Designing a nanobody against a nickel-type superoxide dismutase maturation protease

How does a binder cover a patch of greasy side chains while also satisfying the charges and exposed backbone around it? That is the problem posed by this site on the nickel-type superoxide dismutase maturation protease from Candidatus Saccharibacteria bacterium. The binder is a nanobody of 115 residues. All structures and effects on binding described here come from computation, and none has been measured.

Target sequence: MKKMLYIRRVVGKSMWPILDPEQVVLVMRKRRYREEDVVVILHDGKEKIKRIREEHRGRFDMRGDNPARSTDSRHFGLIEKSDIIGKVIWPRV

Starting nanobody: EVQLVESGGGLVQTGDSLRLSCAASGSGFPIEAAAWFRQAPGKQRELVARVEKDGSTDYADFAKVRFTISRDTAKQTVYLQMSSLRPEDTAVYYCAVKIFFSVYWGQGTQVTVSS

A model of the two together, with the target as the first chain:
């Protein structure tokens, strides 16, 4: 059975000022993800935190809220749902 | 329940000033930090200005001279004073306020600057 709930610490400034570095977030696995959800993804062997800008045929365009400090779908393209670890459910973002 | 009301946008001429307001209600907790973002059609949303809990501010390069973020803690309201407006400032402006680690977003207010 896959784990449903995770605690994560924010690293880096890709979501600044919405999420600060070192801030703790609660992440929950969902069956569906929507536009504007902040999610943790697995990409290039690393977990990254991004906001879903939009969905294209079951794949997701990921963006950091701080574009100058974010490596996201502008650089690596769309993300499959299977690579989404979960949605940040606390704090509200 | 926290609610945000944004106001102050509209259609103005190049060189005009506007003050945007973002008022929070429904919370017993103070605004700890706030920011304004803007998004022009077809462009990515971008940070305009941020004010921290300690009162310190940070501005995007385009905003440093012409815009001032401030807040009135008694009214739980955040302001963006925009001066010397230019057509390239045309966008939907969004406030975001942080209360007890949670961020609440306004629905956006349109600013249109005609040449």
């Amino acid at each position: 059975m896959k784990k449903m709930l995770y605690i994560r610490r924010v690293v880096g400034k890709s979501m600044w000022p919405i999420l600060d570095p070192e801030q703790v977030v609660l992440v929950m696995r969902k069956r569906r993800y929507r536009e504007e959800d902040v999610v943790v993804i697995l990409h290039d062997g690393k977990e990254k935190i991004k906001r879903i800008r939009e969905e294209h045929r079951g794949r997701f365009d990921m963006r950091g809220d701080n574009p100058a400090r974010s490596t996201d779908s502008r650089h690596f393209g769309l993300i499959e749902k299977s690579d989404i670890i979960g949605k940040v459910i606390w704090p509200r973002v | 329940e926290v609610q945000l009301v944004e106001s102050g946008g509209g259609l103005v001429q190049t060189g005009d000033s506007l003050r945007l307001s973002c008022a929070a209600s429904g919370s017993g907790f103070p605004i700890e930090a706030a920011a304004w973002f803007r998004q022009a059609p077809g462009k990515q949303r971008e940070l305009v200005a941020r004010v921290e809990k300690d009162g310190s501010t940070d501005y995007a390069d385009f905003a440093k001279v012409r815009f001032t973020i401030s807040r009135d803690t008694a009214k739980q309201t955040v302001y963006l004073q925009m001066s010397s407006l230019r057509p390239e400032d045309t966008a939907v402006y969004y406030c975001a306020v942080k209360i007890f680690f949670s961020v609440y977003w306004g629905q956006g207010t349109q600013v249109t600057v005609s040449s």

Residues are numbered sequentially along each chain, not by an antibody scheme. At the start, binder Phe37, Leu47, Arg50, Asp58, Val103 and Trp105 surround a target loop carrying Trp16, Pro17 and Ile18. Binder Arg50 and Lys98 form salt bridges with target Asp20, as binder Arg45 does with target Glu36 and Asp65. The nanobody's third binding loop, CDR3, runs beside Trp90 and Arg92 near the target's C terminus.

What happens if CDR3 trades a hydroxyl for an amide, with S102N? Predicted binding is stronger, and the change is kept. Both serine and asparagine lie against target Arg92 and hydrogen bond to its backbone, so the contacts do not explain the gain, though the amide may reach its partner with better geometry.

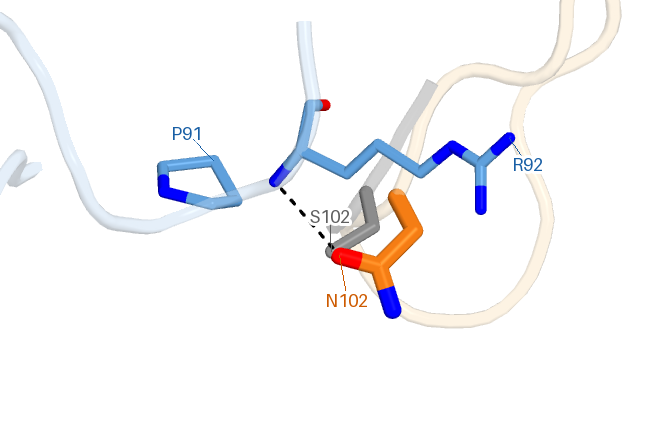
S102N beside target Pro91 and Arg92, with the old side chain gray, the new one orange and target residues blue. In every panel, a dashed line is a polar contact in that particular model; the description keeps to bonds found in a majority of the models.

Can leucine stand in for a CDR3 tyrosine, as in Y104L? This trial scores below the best design so far, and tyrosine stays. Its ring rests against target Arg92, whereas the leucine variant cannot be placed reliably. A flat aromatic face suits arginine's flat, charged end, and losing that pairing is a plausible cause.

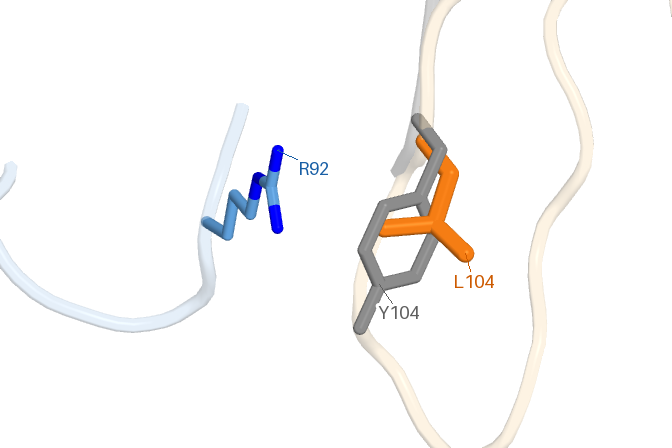
Y104L with target Arg92.

How does F101L, in the same loop, fare? It is predicted to be tolerated, with no real gain, so phenylalanine remains. Either side chain touches target Trp90, which suggests that nonpolar surface matters more here than a ring.

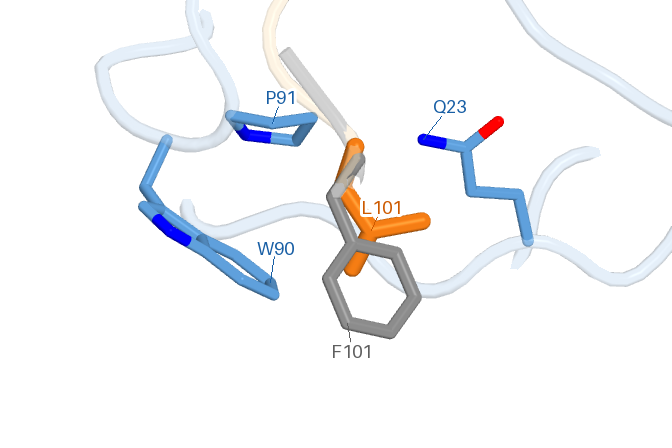
F101L near target Gln23, Trp90 and Pro91.

What does N102Y do, putting a ring where the new asparagine sits? The modelled interaction gets much weaker, and Asn102 is retained. Asparagine hydrogen bonds to the backbone of target Arg92, while the tyrosine variant finds no dependable fit. Since serine also makes that bond, the position probably calls for a small polar side chain.

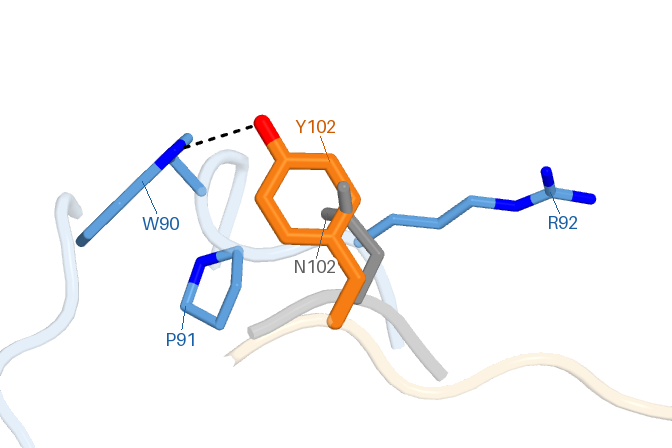
N102Y alongside target Trp90, Pro91 and Arg92.

What about a proline at the base of CDR3, A96P? The change is predicted to stabilize the complex and is carried forward. Alanine only grazes target Ile18, but the proline ring settles against it. That nonpolar contact, perhaps helped by a stiffer loop, seems to outweigh the loss of binder Gln44's contact with target Arg63 and its hydrogen bond to the backbone of target Gly64.

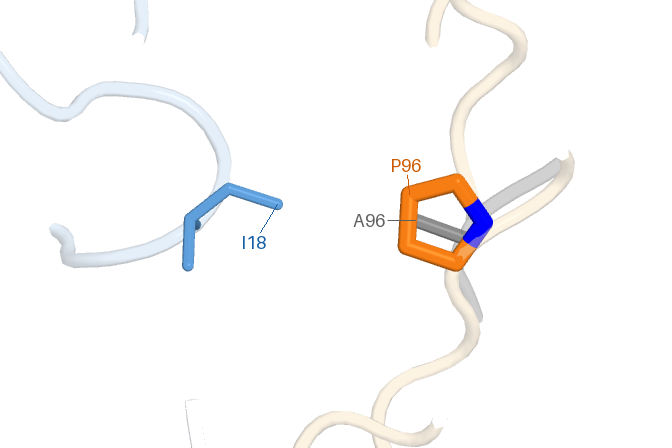
A96P with target Ile18.

Does it matter which positive residue CDR2 carries, if the change is R50K? Predicted binding is about the same, and arginine stays. Lysine likewise lies along target Trp16 and Pro17 and pairs with target Asp20, as expected of another long chain with a charged tip. In this model, binder Glu52 also comes close to the like charge of that aspartate.

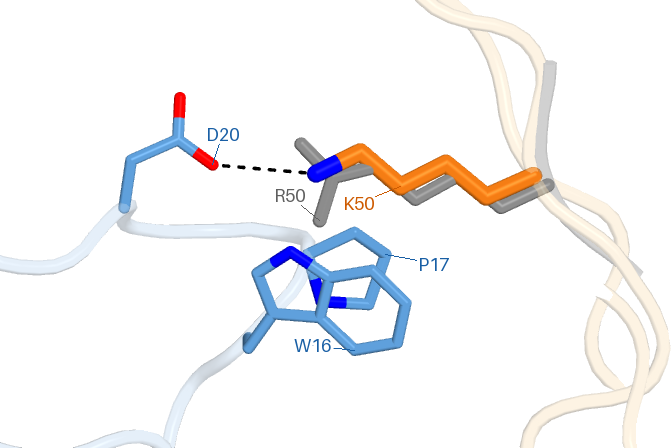
R50K near target Trp16, Pro17 and Asp20.

What follows from changing CDR2 and CDR3 together, with R50Q+V103E? The pair is predicted to be severely damaging and is dropped. The variant has no trustworthy placement on the target. Glutamine cannot reproduce arginine's salt bridge to target Asp20, and glutamate puts a charge where valine touches target Ile18 and pairs its backbone with that of target Arg92. Either change could be responsible, or both.

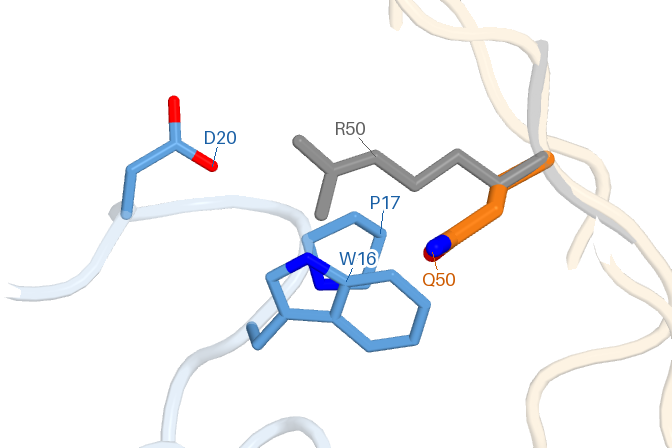
R50Q, with the variant laid onto the earlier design's pose, near target Trp16, Pro17 and Asp20.

Would a purely nonpolar residue suit that CDR2 position, as in R50L? It scores far below the best design so far, so Arg50 remains. No reliable bound arrangement emerges. Leucine could in principle cover target Trp16 and Pro17, but it lacks the reach and charge with which arginine and lysine engage target Asp20, and that may be the cost.

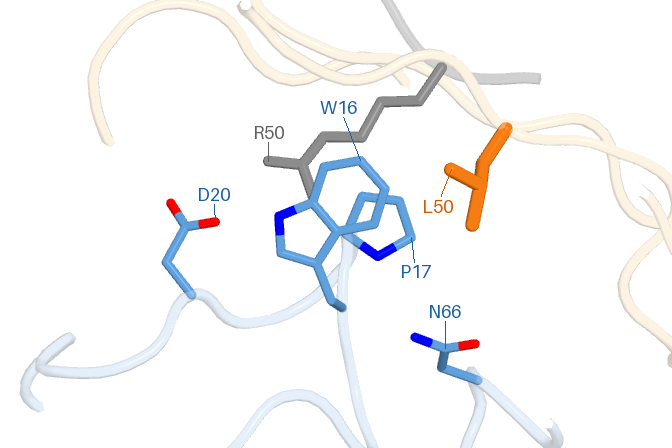
R50L among target Trp16, Pro17, Asp20 and Asn66.

How does a larger ring in CDR3 behave, with Y104W? The modelled interaction holds steady, and tyrosine is kept. Tryptophan leans on target Arg92 as tyrosine does, consistent with an aromatic face being the useful feature. Binder Gln44 also gains contact and a hydrogen bond with target Arg63, to no evident benefit.

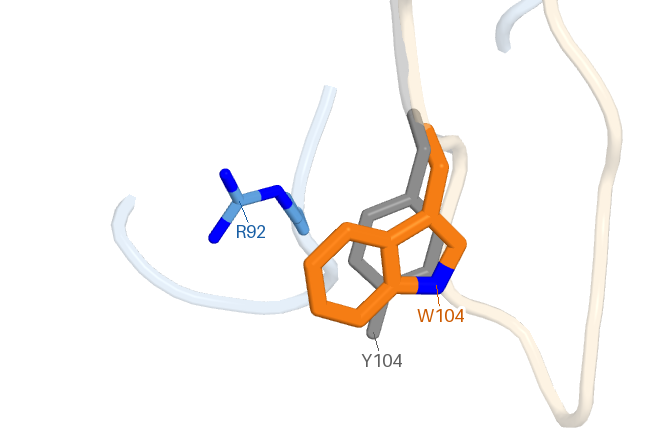
Y104W beside target Arg92.

What if CDR2 gives up an acidic side chain through E52A? This is predicted to be advantageous, and it joins the design. Glutamate only brushes target Trp16, and alanine makes no lasting contact at all. The gain may come from removing a negative charge near target Asp20, a proximity seen in the R50K trial. Binder Gln44 also recovers its contact with target Arg63 and its hydrogen bond to the backbone of target Gly64, which could contribute.

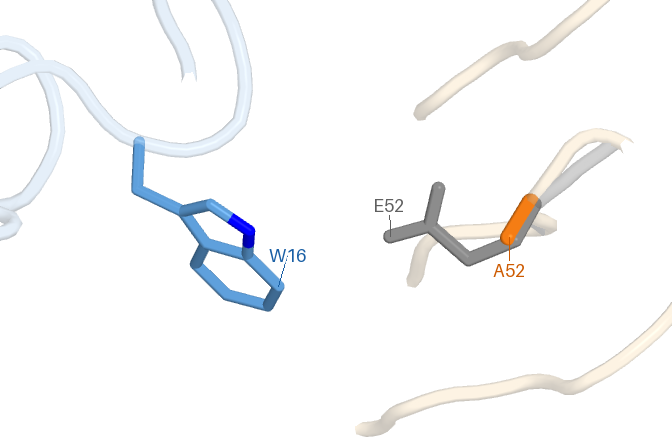
E52A with target Trp16.

Does F101L behave differently now that the binder carries Pro96 and Ala52? Once again predicted binding hardly moves, and Phe101 stays. Leucine takes over the contact with target Trp90, just as it does in the earlier trial.

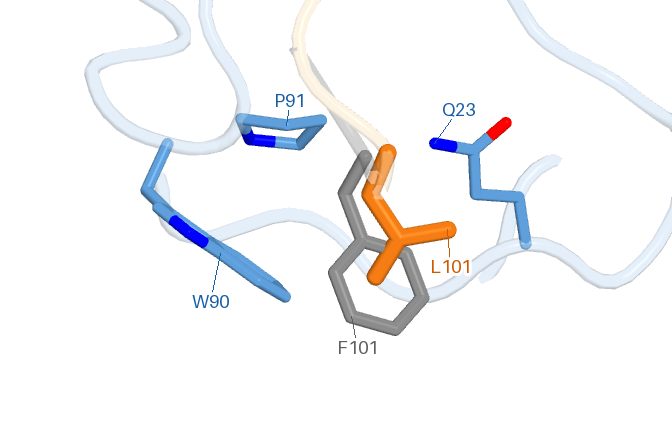
F101L beside target Gln23, Trp90 and Pro91.

What comes of A33W, which puts a bulky ring into CDR1? The modelled interaction gets stronger, making this the best design so far. Alanine has no steady contact with the target, whereas tryptophan reaches target Pro17 and Ile18, probably burying more of that greasy loop. Elsewhere, the backbone of binder Gly42 gains a hydrogen bond to target Arg53. The design improves even though binder Arg50 loses its salt bridge to target Asp20 and binder Pro96 loses contact with target Ile18.

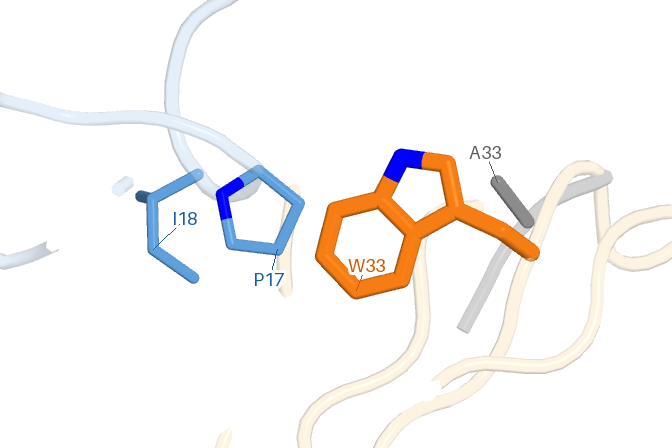
A33W with target Pro17 and Ile18.

Does the hydroxyl of binder Tyr104 matter, when Y104F removes it? The change is predicted to be tolerated but offers no advantage, so it is not adopted. Phenylalanine still lies against target Arg92. With all three aromatic residues performing alike and leucine falling short, the ring appears to be what counts.

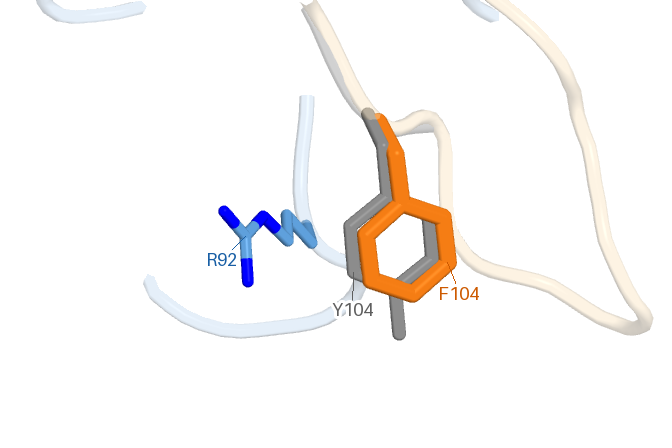
Y104F next to target Arg92.

How does the pair D58Y+K98R, in CDR2 and CDR3, compare? It scores above the best design so far, and both changes are kept. Tyrosine takes aspartate's place against target Trp16, arginine preserves lysine's salt bridge to target Asp20, and binder Pro96 again meets target Ile18. A ring may be a better neighbor for tryptophan than a carboxylate is, and arginine can grip an acid with paired hydrogen bonds, but this trial cannot assign the gain to either.

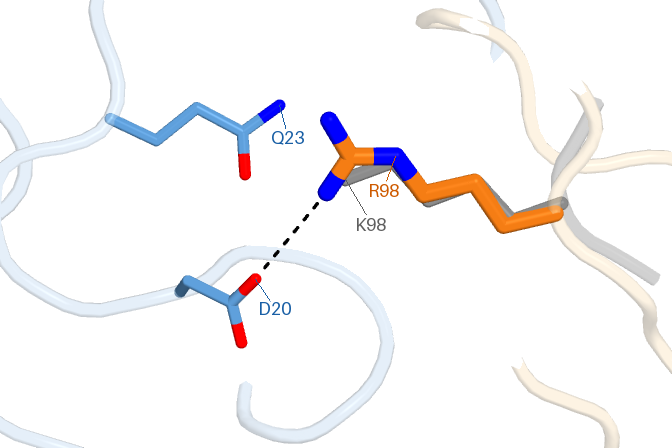
K98R near target Asp20 and Gln23.

What happens when two binder tyrosines are replaced at once, in Y58R+Y104S? Predicted binding is weaker, and both tyrosines stay. Arginine still touches target Trp16, although binder Leu47 no longer does, and serine gives up the contact with target Arg92. Losing the ring at position 104 fits the earlier pattern, but the two effects cannot be separated.

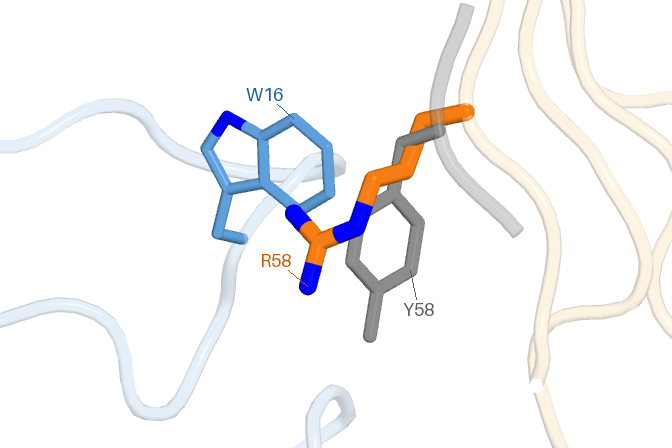
Y58R with target Trp16.

How does the base of CDR3 respond to P96K? The change is predicted to destabilize the complex greatly, and proline is retained. Proline sits against target Ile18, while the lysine variant cannot be positioned with any confidence. Alanine and proline are both compact and nonpolar, so a long, charged chain probably has trouble fitting beside that isoleucine.

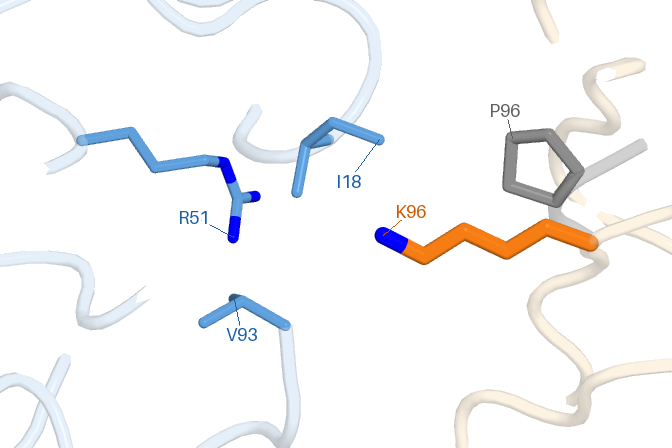
P96K among target Ile18, Arg51 and Val93.

What does a branched side chain in CDR3 do, with F101I? It scores level with the best design so far, which keeps its phenylalanine. Isoleucine maintains the contact with target Trp90 and also touches target Pro91. As with leucine, a sizable nonpolar group seems to be enough.

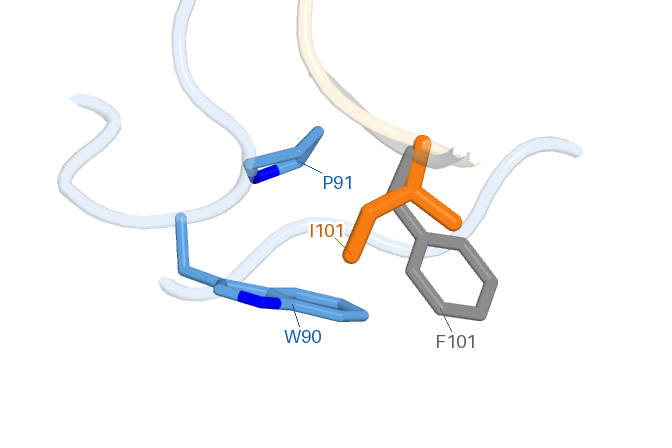
F101I beside target Trp90 and Pro91.

What does R50Q do on its own, in the present design? The modelled interaction gets weaker, so arginine stays. Both residues lie against target Trp16 and Pro17, and arginine's salt bridge is already absent, so the contacts do not account for the drop. Longer-range attraction to target Asp20 is one possibility, which would fit lysine being tolerated while leucine and glutamine are not.

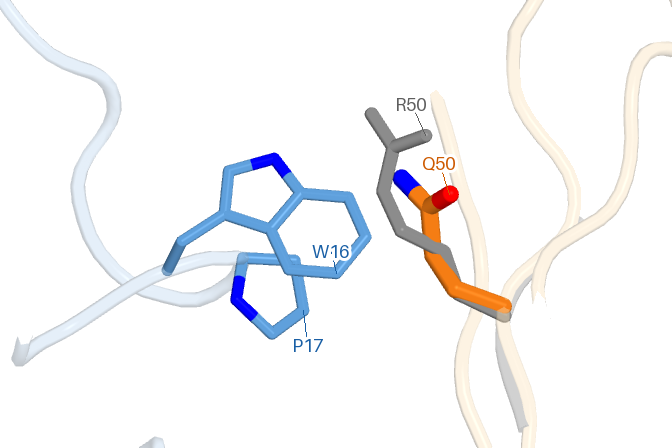
R50Q with target Trp16 and Pro17.

The best design overall carries A33W+E52A+D58Y+A96P+K98R+S102N. Its predicted binding is far stronger than that of the starting nanobody, and its interface is modelled with confidence.

Final nanobody: EVQLVESGGGLVQTGDSLRLSCAASGSGFPIEWAAWFRQAPGKQRELVARVAKDGSTYYADFAKVRFTISRDTAKQTVYLQMSSLRPEDTAVYYCPVRIFFNVYWGQGTQVTVSS

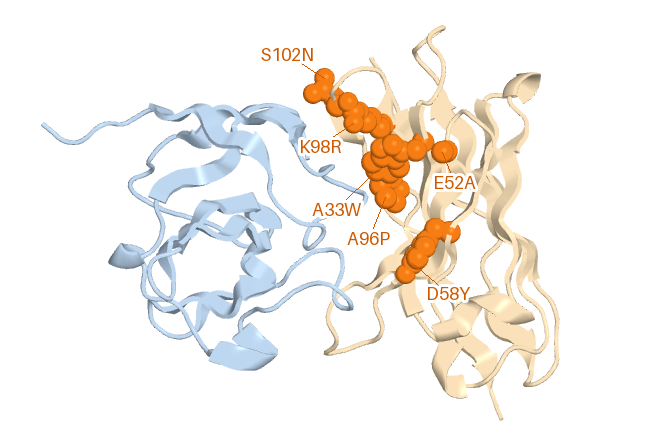
The whole final complex, with the target pale blue, the binder pale orange and the side chains that differ from the start as orange spheres.

What, then, does this target want from a binder? The predictions favor broad nonpolar cover for its Trp16, Pro17 and Ile18. The binder supplies this through rings at positions 33, 37, 58 and 105, aliphatic side chains at 47 and 103, and a compact proline at 96. Along the target's C-terminal stretch, they favor a sizable nonpolar residue at binder position 101 against target Trp90, a small polar one at 102, preferably asparagine, to hydrogen bond with the backbone of target Arg92, and an aromatic ring at 104 against that arginine. Binder Val103 and Trp105 add hydrogen bonds to the target backbone there.

Near target Asp20, the predictions favor long, positive side chains at binder positions 50 and 98, with alanine preferred over glutamate at 52. Binder Gly42, Gln44 and Arg45 provide further polar contacts, though no trial tests them directly. The changes to avoid, as modelled, are a neutral replacement at binder position 50, a long, charged chain at 96, a bulky ring at 102 and loss of the ring at 104. An acid at 103 is also suspect, although it is tried only alongside another change.